Researcher: The target is the regulatory protein RecX from Muribaculaceae: MTKKEFEERTGYTIPEDRYKEIEAMYLEAGEGIDKDAFCKDFKHHSDSVLLYRYYQQSTNLKEKLDDLRAERLETARLLIKEAADIDSATLRNQAIKLLGHKTYLREKIKLGIEFDAYDYELVTEFL

The starting antibody Fv, numbered sequentially along each chain, is: VH: EVKLLESGPGLVAPSESLSITCTISGFPLKKYRMSWIRQPPGKGLEWLGVIWKDGNTYFNSLFKSRLSITRDNSKSQVFLEMDSLQTDDTAMYYCAKAFYSPDSDYWGQGTSVTVSS VL: EIVMTQSPKFMSTSIGDRVNITCKATQNVNSLLTWYQQKPGQSPQALIFLADTRYTGVPARFTGSGSGTDFTLTINNVKSEDLADYFCLQDTYETSTFGSGTKLEIK

This is the structural model for those sequences.
């Protein structure tokens, strides 16, 4: 469904960034969805209700998110190990970027890798 | 199996020096810090010092002028040296691998050092 | 210099009781505190690190709590094998300090 078509069916004028969010909800419902039913739901419900309704109907999006989170975690764990093996602040900082400070420290503990001076500073700041 | 074994002289005369060797097996020493602790008979634990994997050392301020800690990663050994021993330095001396991990805090059985004429 | 003071110095308790051992620091040590158990004739063994996290194999009846300057080791449902001396250890990247110790006896 195009932005122009959506605006015609709903009577709303929608910014491009906002329409991209709406389009994502529509595409997750899959092919063959009734355009008039979707636009009617949009007119009568808040974004929170629409997101909940269409997110609950899409197990594929949930599975993709879970897969991406698992990949991110495994990538970060590999970076933590390699950073410790070669004493690399660059690889450590990449792992922190993927996980955040708190999760980085917890994963480092789970991996059995000893804290260095930088990690002690992070404990005082974030744990 | 992780194993730490302290080996020292047993008996030391007052004013002399102490050398204790900690021999490690079951883990790669080069990746970990090692600590030295002592326990006088019937008393509590006294932390002596630590050597980090990069060779940096830190000592208890009460003993700092008398202590030296070194490591030889190729032999899986850590060494404690203490100068100018007195009778109140009589204790059980331990090496330990301790850091923040659920499966990695290990202590040796200790070696007894008596300072006596 | 950080001083770690434990209370009580000595405690006598019965099997099944709940025991609290406290450790107080003269300065803020954040969560950098470890609890040790030393049974008679044995080397110390770690129970809890980072104030509240049990080492592998430590029974769930041992719990740690606190942060900053005040820390507590709690032993629920005390057993005869819990007869030991207990020590806290504060840790920094540079230096560490043991607490004064608590002797636990079982009636």
């Amino acid at each position: 469904m195009t932005k122009k078509e959506f605006e015609e069916r709903t009577g709303y004028t929608i910014p491009e960034d906002r329409y991209k969010e709406i389009e994502a909800m529509y595409l997750e419902a899959g092919e063959g969805i009734d355009k008039d039913a979707f636009c009617k739901d949009f007119k009568h419900h808040s974004d929170s209700v629409l997101l909940y309704r269409y997110y609950q109907q899409s197990t594929n999006l949930k599975e993709k998110l879970d897969d991406l989170r698992a990949e991110r975690l495994e990538t970060a764990r590999l970076l933590i190990k390699e950073a410790a093996d070669i004493d690399s602040a660059t690889l450590r900082n990449q792992a922190i970027k993927l996980l955040g400070h708190k999760t980085y420290l917890r994963e480092k503990i789970k991996l059995g890798i000893e804290f260095d001076a930088y990690d002690y500073e992070l404990v005082t700041e974030f744990l | 199996e992780v194993k730490l074994l302290e080996s020292g002289p047993g008996l030391v005369a007052p004013s002399e020096s102490l050398s204790i060797t900690c021999t490690i097996s079951g883990f790669p020493l080069k990746k970990y810090r090692m600590s030295w602790i002592r326990q006088p008979p019937g008393k509590g634990l006294e932390w002596l010092g630590v050597i980090w994997k990069d060779g940096n050392t830190y000592f208890n301020s009460l003993f700092k002028s008398r202590l030296s800690i070194t490591r030889d990663n190729s032999k899986s050994q850590v060494f404690l040296e203490m100068d100018s021993l007195q009778t109140d330095d009589t204790a059980m001396y331990y090496c330990a691998k301790a850091f923040y991990s659920p499966d990695s805090d290990y202590w040796g059985q200790g070696t007894s050092v008596t300072v006596s004429s | 210099e950080i001083v770690m003071t434990q209370s009580p110095k000595f405690m006598s308790t019965s099997i099944g009781d709940r025991v609290n051992i406290t450790c107080k620091a003269t300065q803020n040590v954040n969560s950098l505190l470890t609890w040790y158990q030393q049974k008679p004739g044995q080397s110390p063994q770690a129970l809890i690190f980072l104030a509240d996290t049990r080492y592998t194999g430590v029974p769930a009846r041992f719990t740690g709590s606190g942060s900053g300057t005040d820390f507590t080791l709690t032993i629920n449902n005390v057993k005869s094998e819990d007869l030991a001396d207990y020590f806290c250890l504060q840790d920094t990247y540079e230096t560490s300090t043991f607490g004064s110790g608590t002797k636990l006896e079982i009636k």

Modeller: Every structure and binding outcome here comes from computational prediction rather than measurement.

Researcher: What does heavy P102I + light Y93L do? The proline rests on target I109, and the tyrosine covers target D116, A117 and Y120.

Modeller: Predicted affinity is lower than for the starting design, which stays the current lead. No reliable pose emerges, but leucine may cover that patch less well than a flat ring.

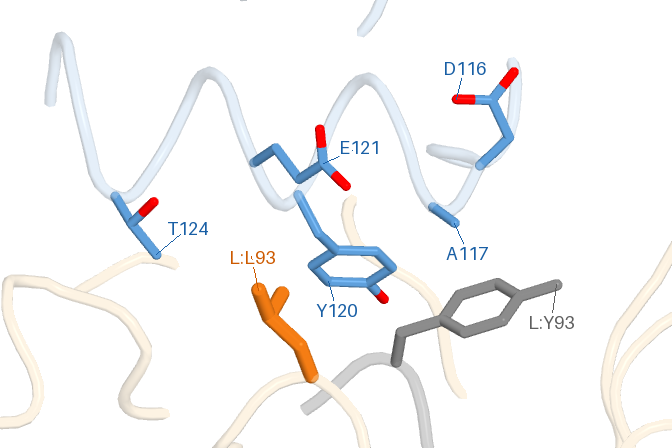
Light Y93L near target D116, A117, Y120, E121 and T124, with the old side chain gray, the new one orange and target residues blue. The close-ups each come from a single predicted structure, whose polar contacts are dashed; the description keeps to bonds found in a majority of the models.

Researcher: And light F49N + Y93H? Framework F49 lies against target I109, while Y93 spans that same patch.

Modeller: The variant ranks lower, and its placement is uncertain. Polar asparagine is probably a poor partner for isoleucine, though the histidine could also contribute.

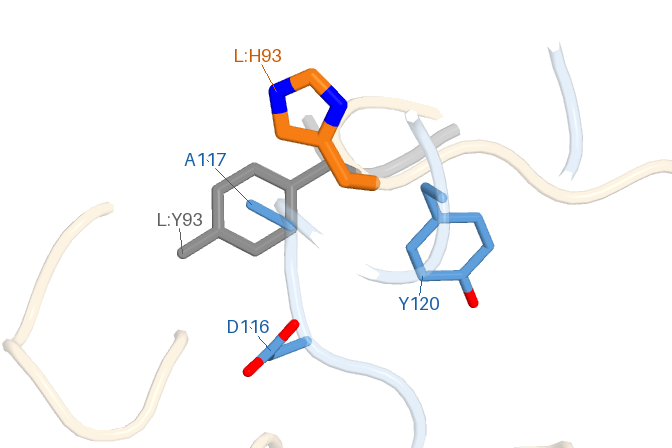
Light Y93H beside target D116, A117 and Y120.

Researcher: Heavy Y32 grazes target G112 and E114, and light D91 hydrogen-bonds to target Y120. What about heavy Y32R + light D91L?

Modeller: The pair is predicted to impair binding. The geometry is unresolved, but leucine's side chain cannot accept a hydrogen bond, which may matter.

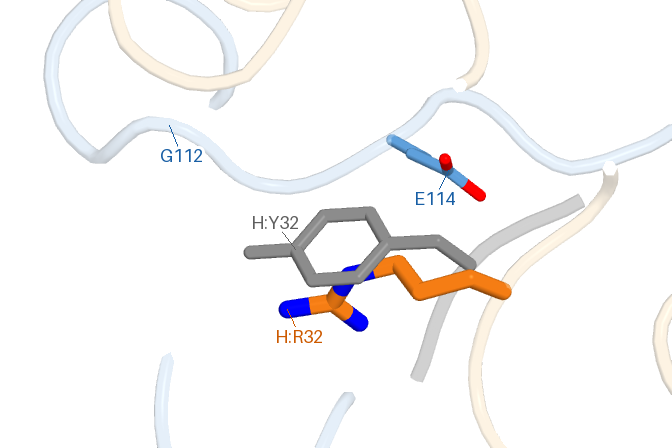
Heavy Y32R with target G112 and E114.

Researcher: How does heavy R33A + light N30R fare? R33 forms a salt bridge with target E114 and a hydrogen bond with target Y120; N30 touches target T124.

Modeller: Predicted affinity decreases, with no dependable pose. Alanine lacks the charge and reach to link E114 and Y120, a plausible cost, though neither edit appears alone.

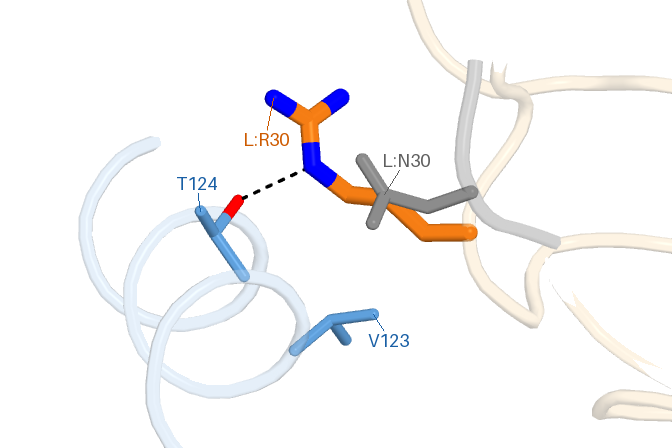
Light N30R near target V123 and T124.

Researcher: What about heavy A98M + F99L? In this CDR-H3 pair, A98 skims target E114, and F99 sits against target G112 and E114.

Modeller: Predicted affinity is higher, making this the current lead. M98 has no consistent target contact and L99 only brushes E114, so the contacts do not explain the gain.

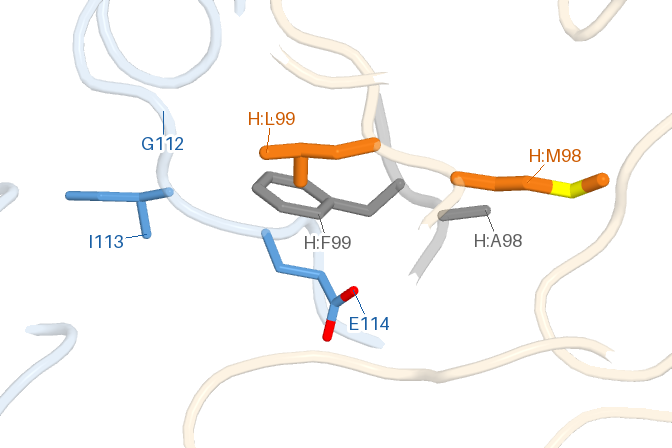
Heavy A98M + F99L beside target G112, I113 and E114.

Researcher: Light N30 now hydrogen-bonds to the backbone of target T124, and light Y93 still covers target D116, A117 and Y120. What does light N30Q + Y93D do?

Modeller: It ranks far lower and cannot be placed reliably. Aspartate removes the ring and could put a negative charge beside target D116, so lost packing and repulsion are both plausible.

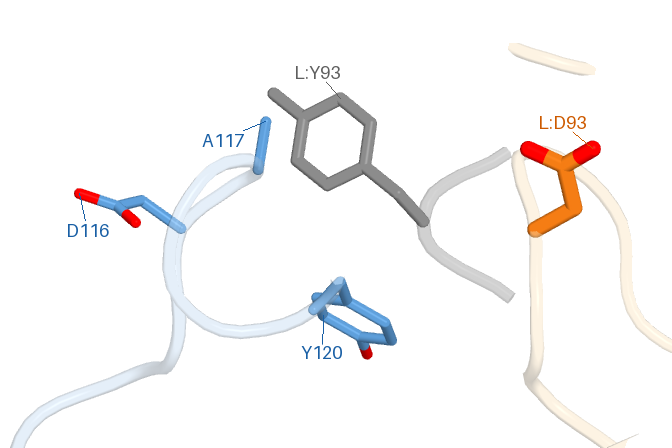
Light Y93D overlaid on the earlier pose, with target D116, A117 and Y120.

Researcher: And heavy Y100F + light T53F? Y100 contacts target I109 and F115, while T53, in CDR-L2, has no lasting contact.

Modeller: This is predicted to boost binding and becomes the current lead. Heavy F100 meets target F115 and Y120, and light F53 reaches target R106 and I109. Extra nonpolar burial may explain it, but other contacts shift too. Heavy K31 gains a salt bridge to target D85, heavy W52 meets target Y120, and light L50 meets target F115, while light D91 loses its bond to Y120.

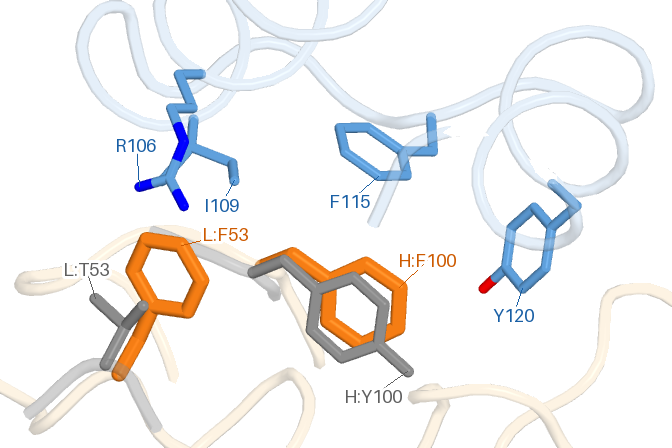
Heavy Y100F + light T53F with target R106, I109, F115 and Y120.

Researcher: Heavy F100 now touches target F115 and Y120, and light F49 touches target I109. How about heavy F100I + light F49Y?

Modeller: Predicted affinity decreases. Light Y49 keeps I109, while heavy I100 contacts I109 and F115 but not Y120, suggesting a ring suits that aromatic pair better. Light D91 regains its bond, but the heavy K31 salt bridge goes, as does packing by heavy W52 on Y120 and light L50 on I109.

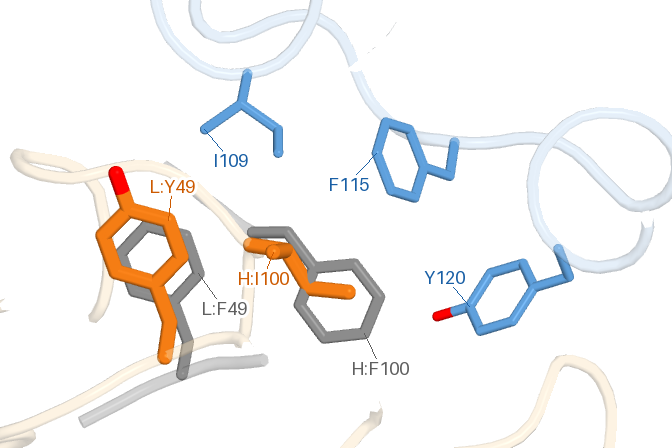
Heavy F100I + light F49Y near target I109, F115 and Y120.

Researcher: What of heavy F100V + light D91W? That replaces the same ring, plus an aspartate just grazing target Y120 in the current lead.

Modeller: Predicted affinity is much lower, with no trustworthy pose. Valine may be too short to replace the ring, and tryptophan may crowd Y120.

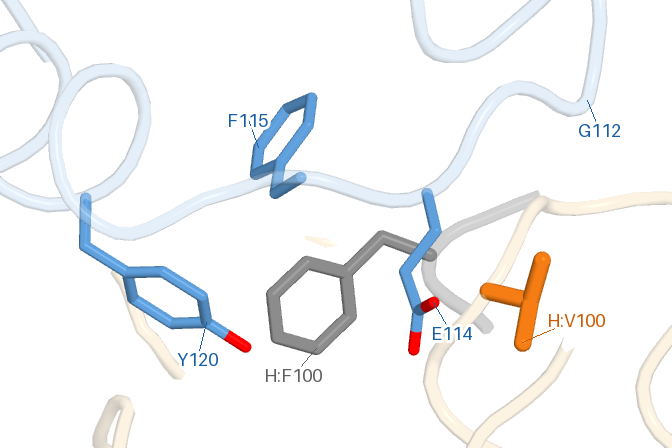
Heavy F100V beside target G112, E114, F115 and Y120.

Researcher: Light L50 nestles against target I109 and F115, and light T92 brushes target Y120. What happens with light L50H + T92A?

Modeller: The edits are predicted to diminish binding sharply. The arrangement is uncertain, but polar histidine probably fits poorly against two hydrophobic side chains.

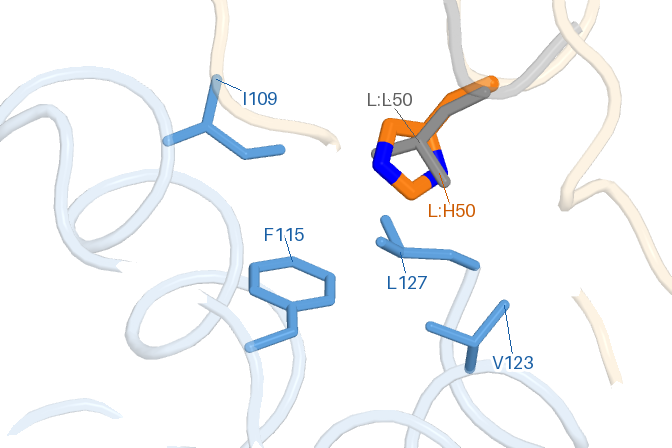
Light L50H overlaid on the earlier pose, with target I109, F115, V123 and L127.

Researcher: Heavy L99F + light F53T restores two starting residues. L99 currently lies against target G112 and E114, and F53 against target R106 and I109. How does it compare?

Modeller: It ranks lower. Heavy F99 adds target I113 and light D91 bonds to target Y120 again, but light T53 makes no stable contact. Light L50 and heavy S101 lose target I109, and heavy W52 loses Y120. Thinner coverage of I109 may outweigh the additions.

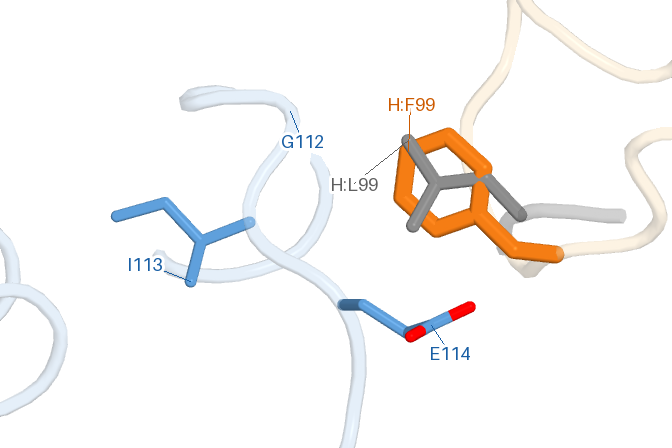
Heavy L99F with target G112, I113 and E114.

Researcher: And light N30H + T92N? N30 touches and hydrogen-bonds to target T124, while T92 only skims target Y120.

Modeller: Predicted affinity increases, and this becomes the current lead. H30 rests on T124 without the hydrogen bond, and N92 still just skims Y120. Light D91 recovers its bond and packing with Y120, so the benefit may be indirect, and neither edit can take sole credit.

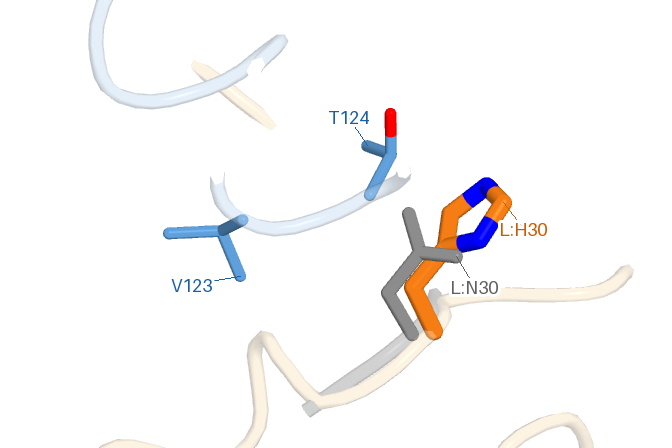
Light N30H beside target V123 and T124.

Researcher: Heavy K53 has a glancing contact with target A84, and heavy F100 sits on target F115 and Y120. What does heavy K53H + F100W give?

Modeller: It is predicted to impair binding. H53 holds no regular target contact, and W100 keeps both aromatic partners, but light L50 and F53 lose their packing on target I109. The larger ring may shift the neighboring interface.

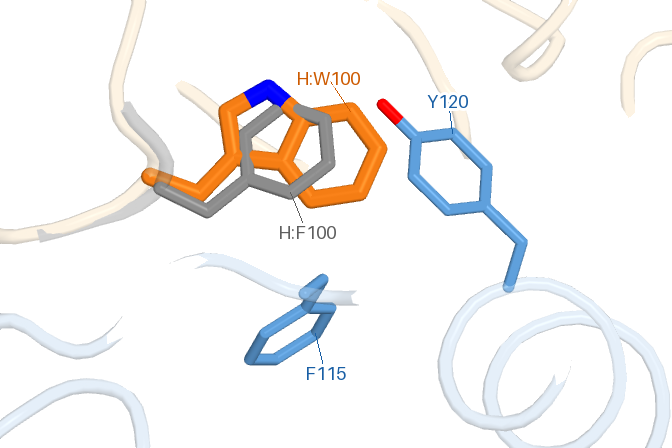
Heavy F100W with target F115 and Y120.

Researcher: How about light L32F + Y93G? L32 contacts target Y120 and V123, and Y93 covers target D116, A117 and Y120.

Modeller: This variant ranks lower. F32 adds target T124, but G93 scarcely reaches Y120, and heavy W52 loses its packing there too. The added contact probably cannot make up for the missing tyrosine.

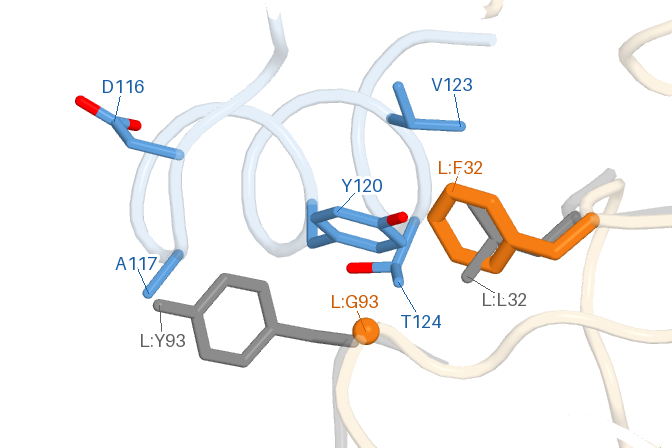
Light L32F + Y93G near target D116, A117, Y120, V123 and T124.

Researcher: Light F53 leans on target I109, and light N92 lightly touches target Y120. What about light F53W + N92F?

Modeller: Predicted affinity decreases steeply, leaving no credible pose. Both edits add bulk, so crowding at either site is possible.

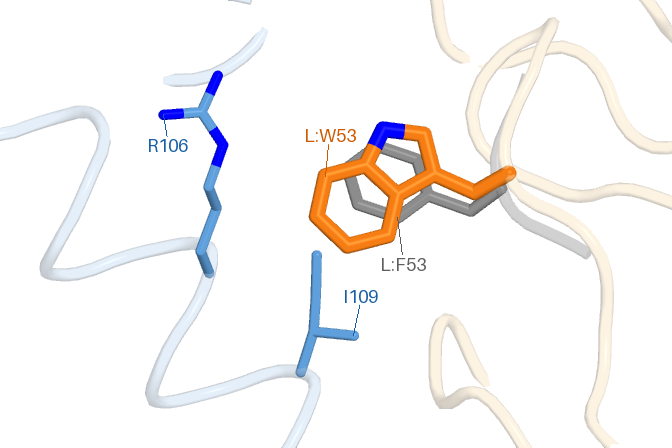
Light F53W overlaid on the earlier pose, with target R106 and I109.

Researcher: Which design ranks highest overall?

Modeller: The one carrying heavy A98M + F99L + Y100F and light N30H + T53F + T92N. Its predicted affinity is far higher than at the start, and its interface is modelled with confidence.

Its sequence is: VH: EVKLLESGPGLVAPSESLSITCTISGFPLKKYRMSWIRQPPGKGLEWLGVIWKDGNTYFNSLFKSRLSITRDNSKSQVFLEMDSLQTDDTAMYYCAKMLFSPDSDYWGQGTSVTVSS VL: EIVMTQSPKFMSTSIGDRVNITCKATQNVHSLLTWYQQKPGQSPQALIFLADFRYTGVPARFTGSGSGTDFTLTINNVKSEDLADYFCLQDNYETSTFGSGTKLEIK

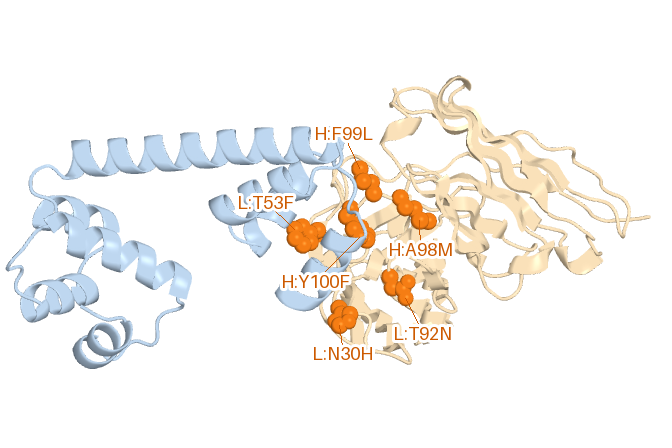
The whole final complex, with the target pale blue, the binder pale orange and side chains that differ from the start as orange spheres.

Researcher: What does this target want from a binder?

Modeller: The predictions favor surrounding target Y120 with aromatic and nonpolar side chains: heavy W52 and F100, and light L32 and Y93. Heavy R33 and light D91 add hydrogen bonds to it. Target I109 and F115 suit hydrophobic cover, shared among light F49, L50 and F53 and heavy F100.

Heavy R33, W52 and L99 hold the target loop at E114, and light H30 rests on target T124. Heavy Y32, heavy S101 and light S31 supply hydrogen bonds to the target backbone at G112, I109 and L127, respectively.

Because the edits come in pairs, single-position lessons are tentative. The predictions favor keeping arginine at heavy 33, aspartate at light 91 and tyrosine at light 93, and they prefer phenylalanine at heavy 100 to branched side chains or tryptophan. They argue against polar replacements at light 49 and 50, and against very bulky ones such as tryptophan at light 53 or phenylalanine at light 92.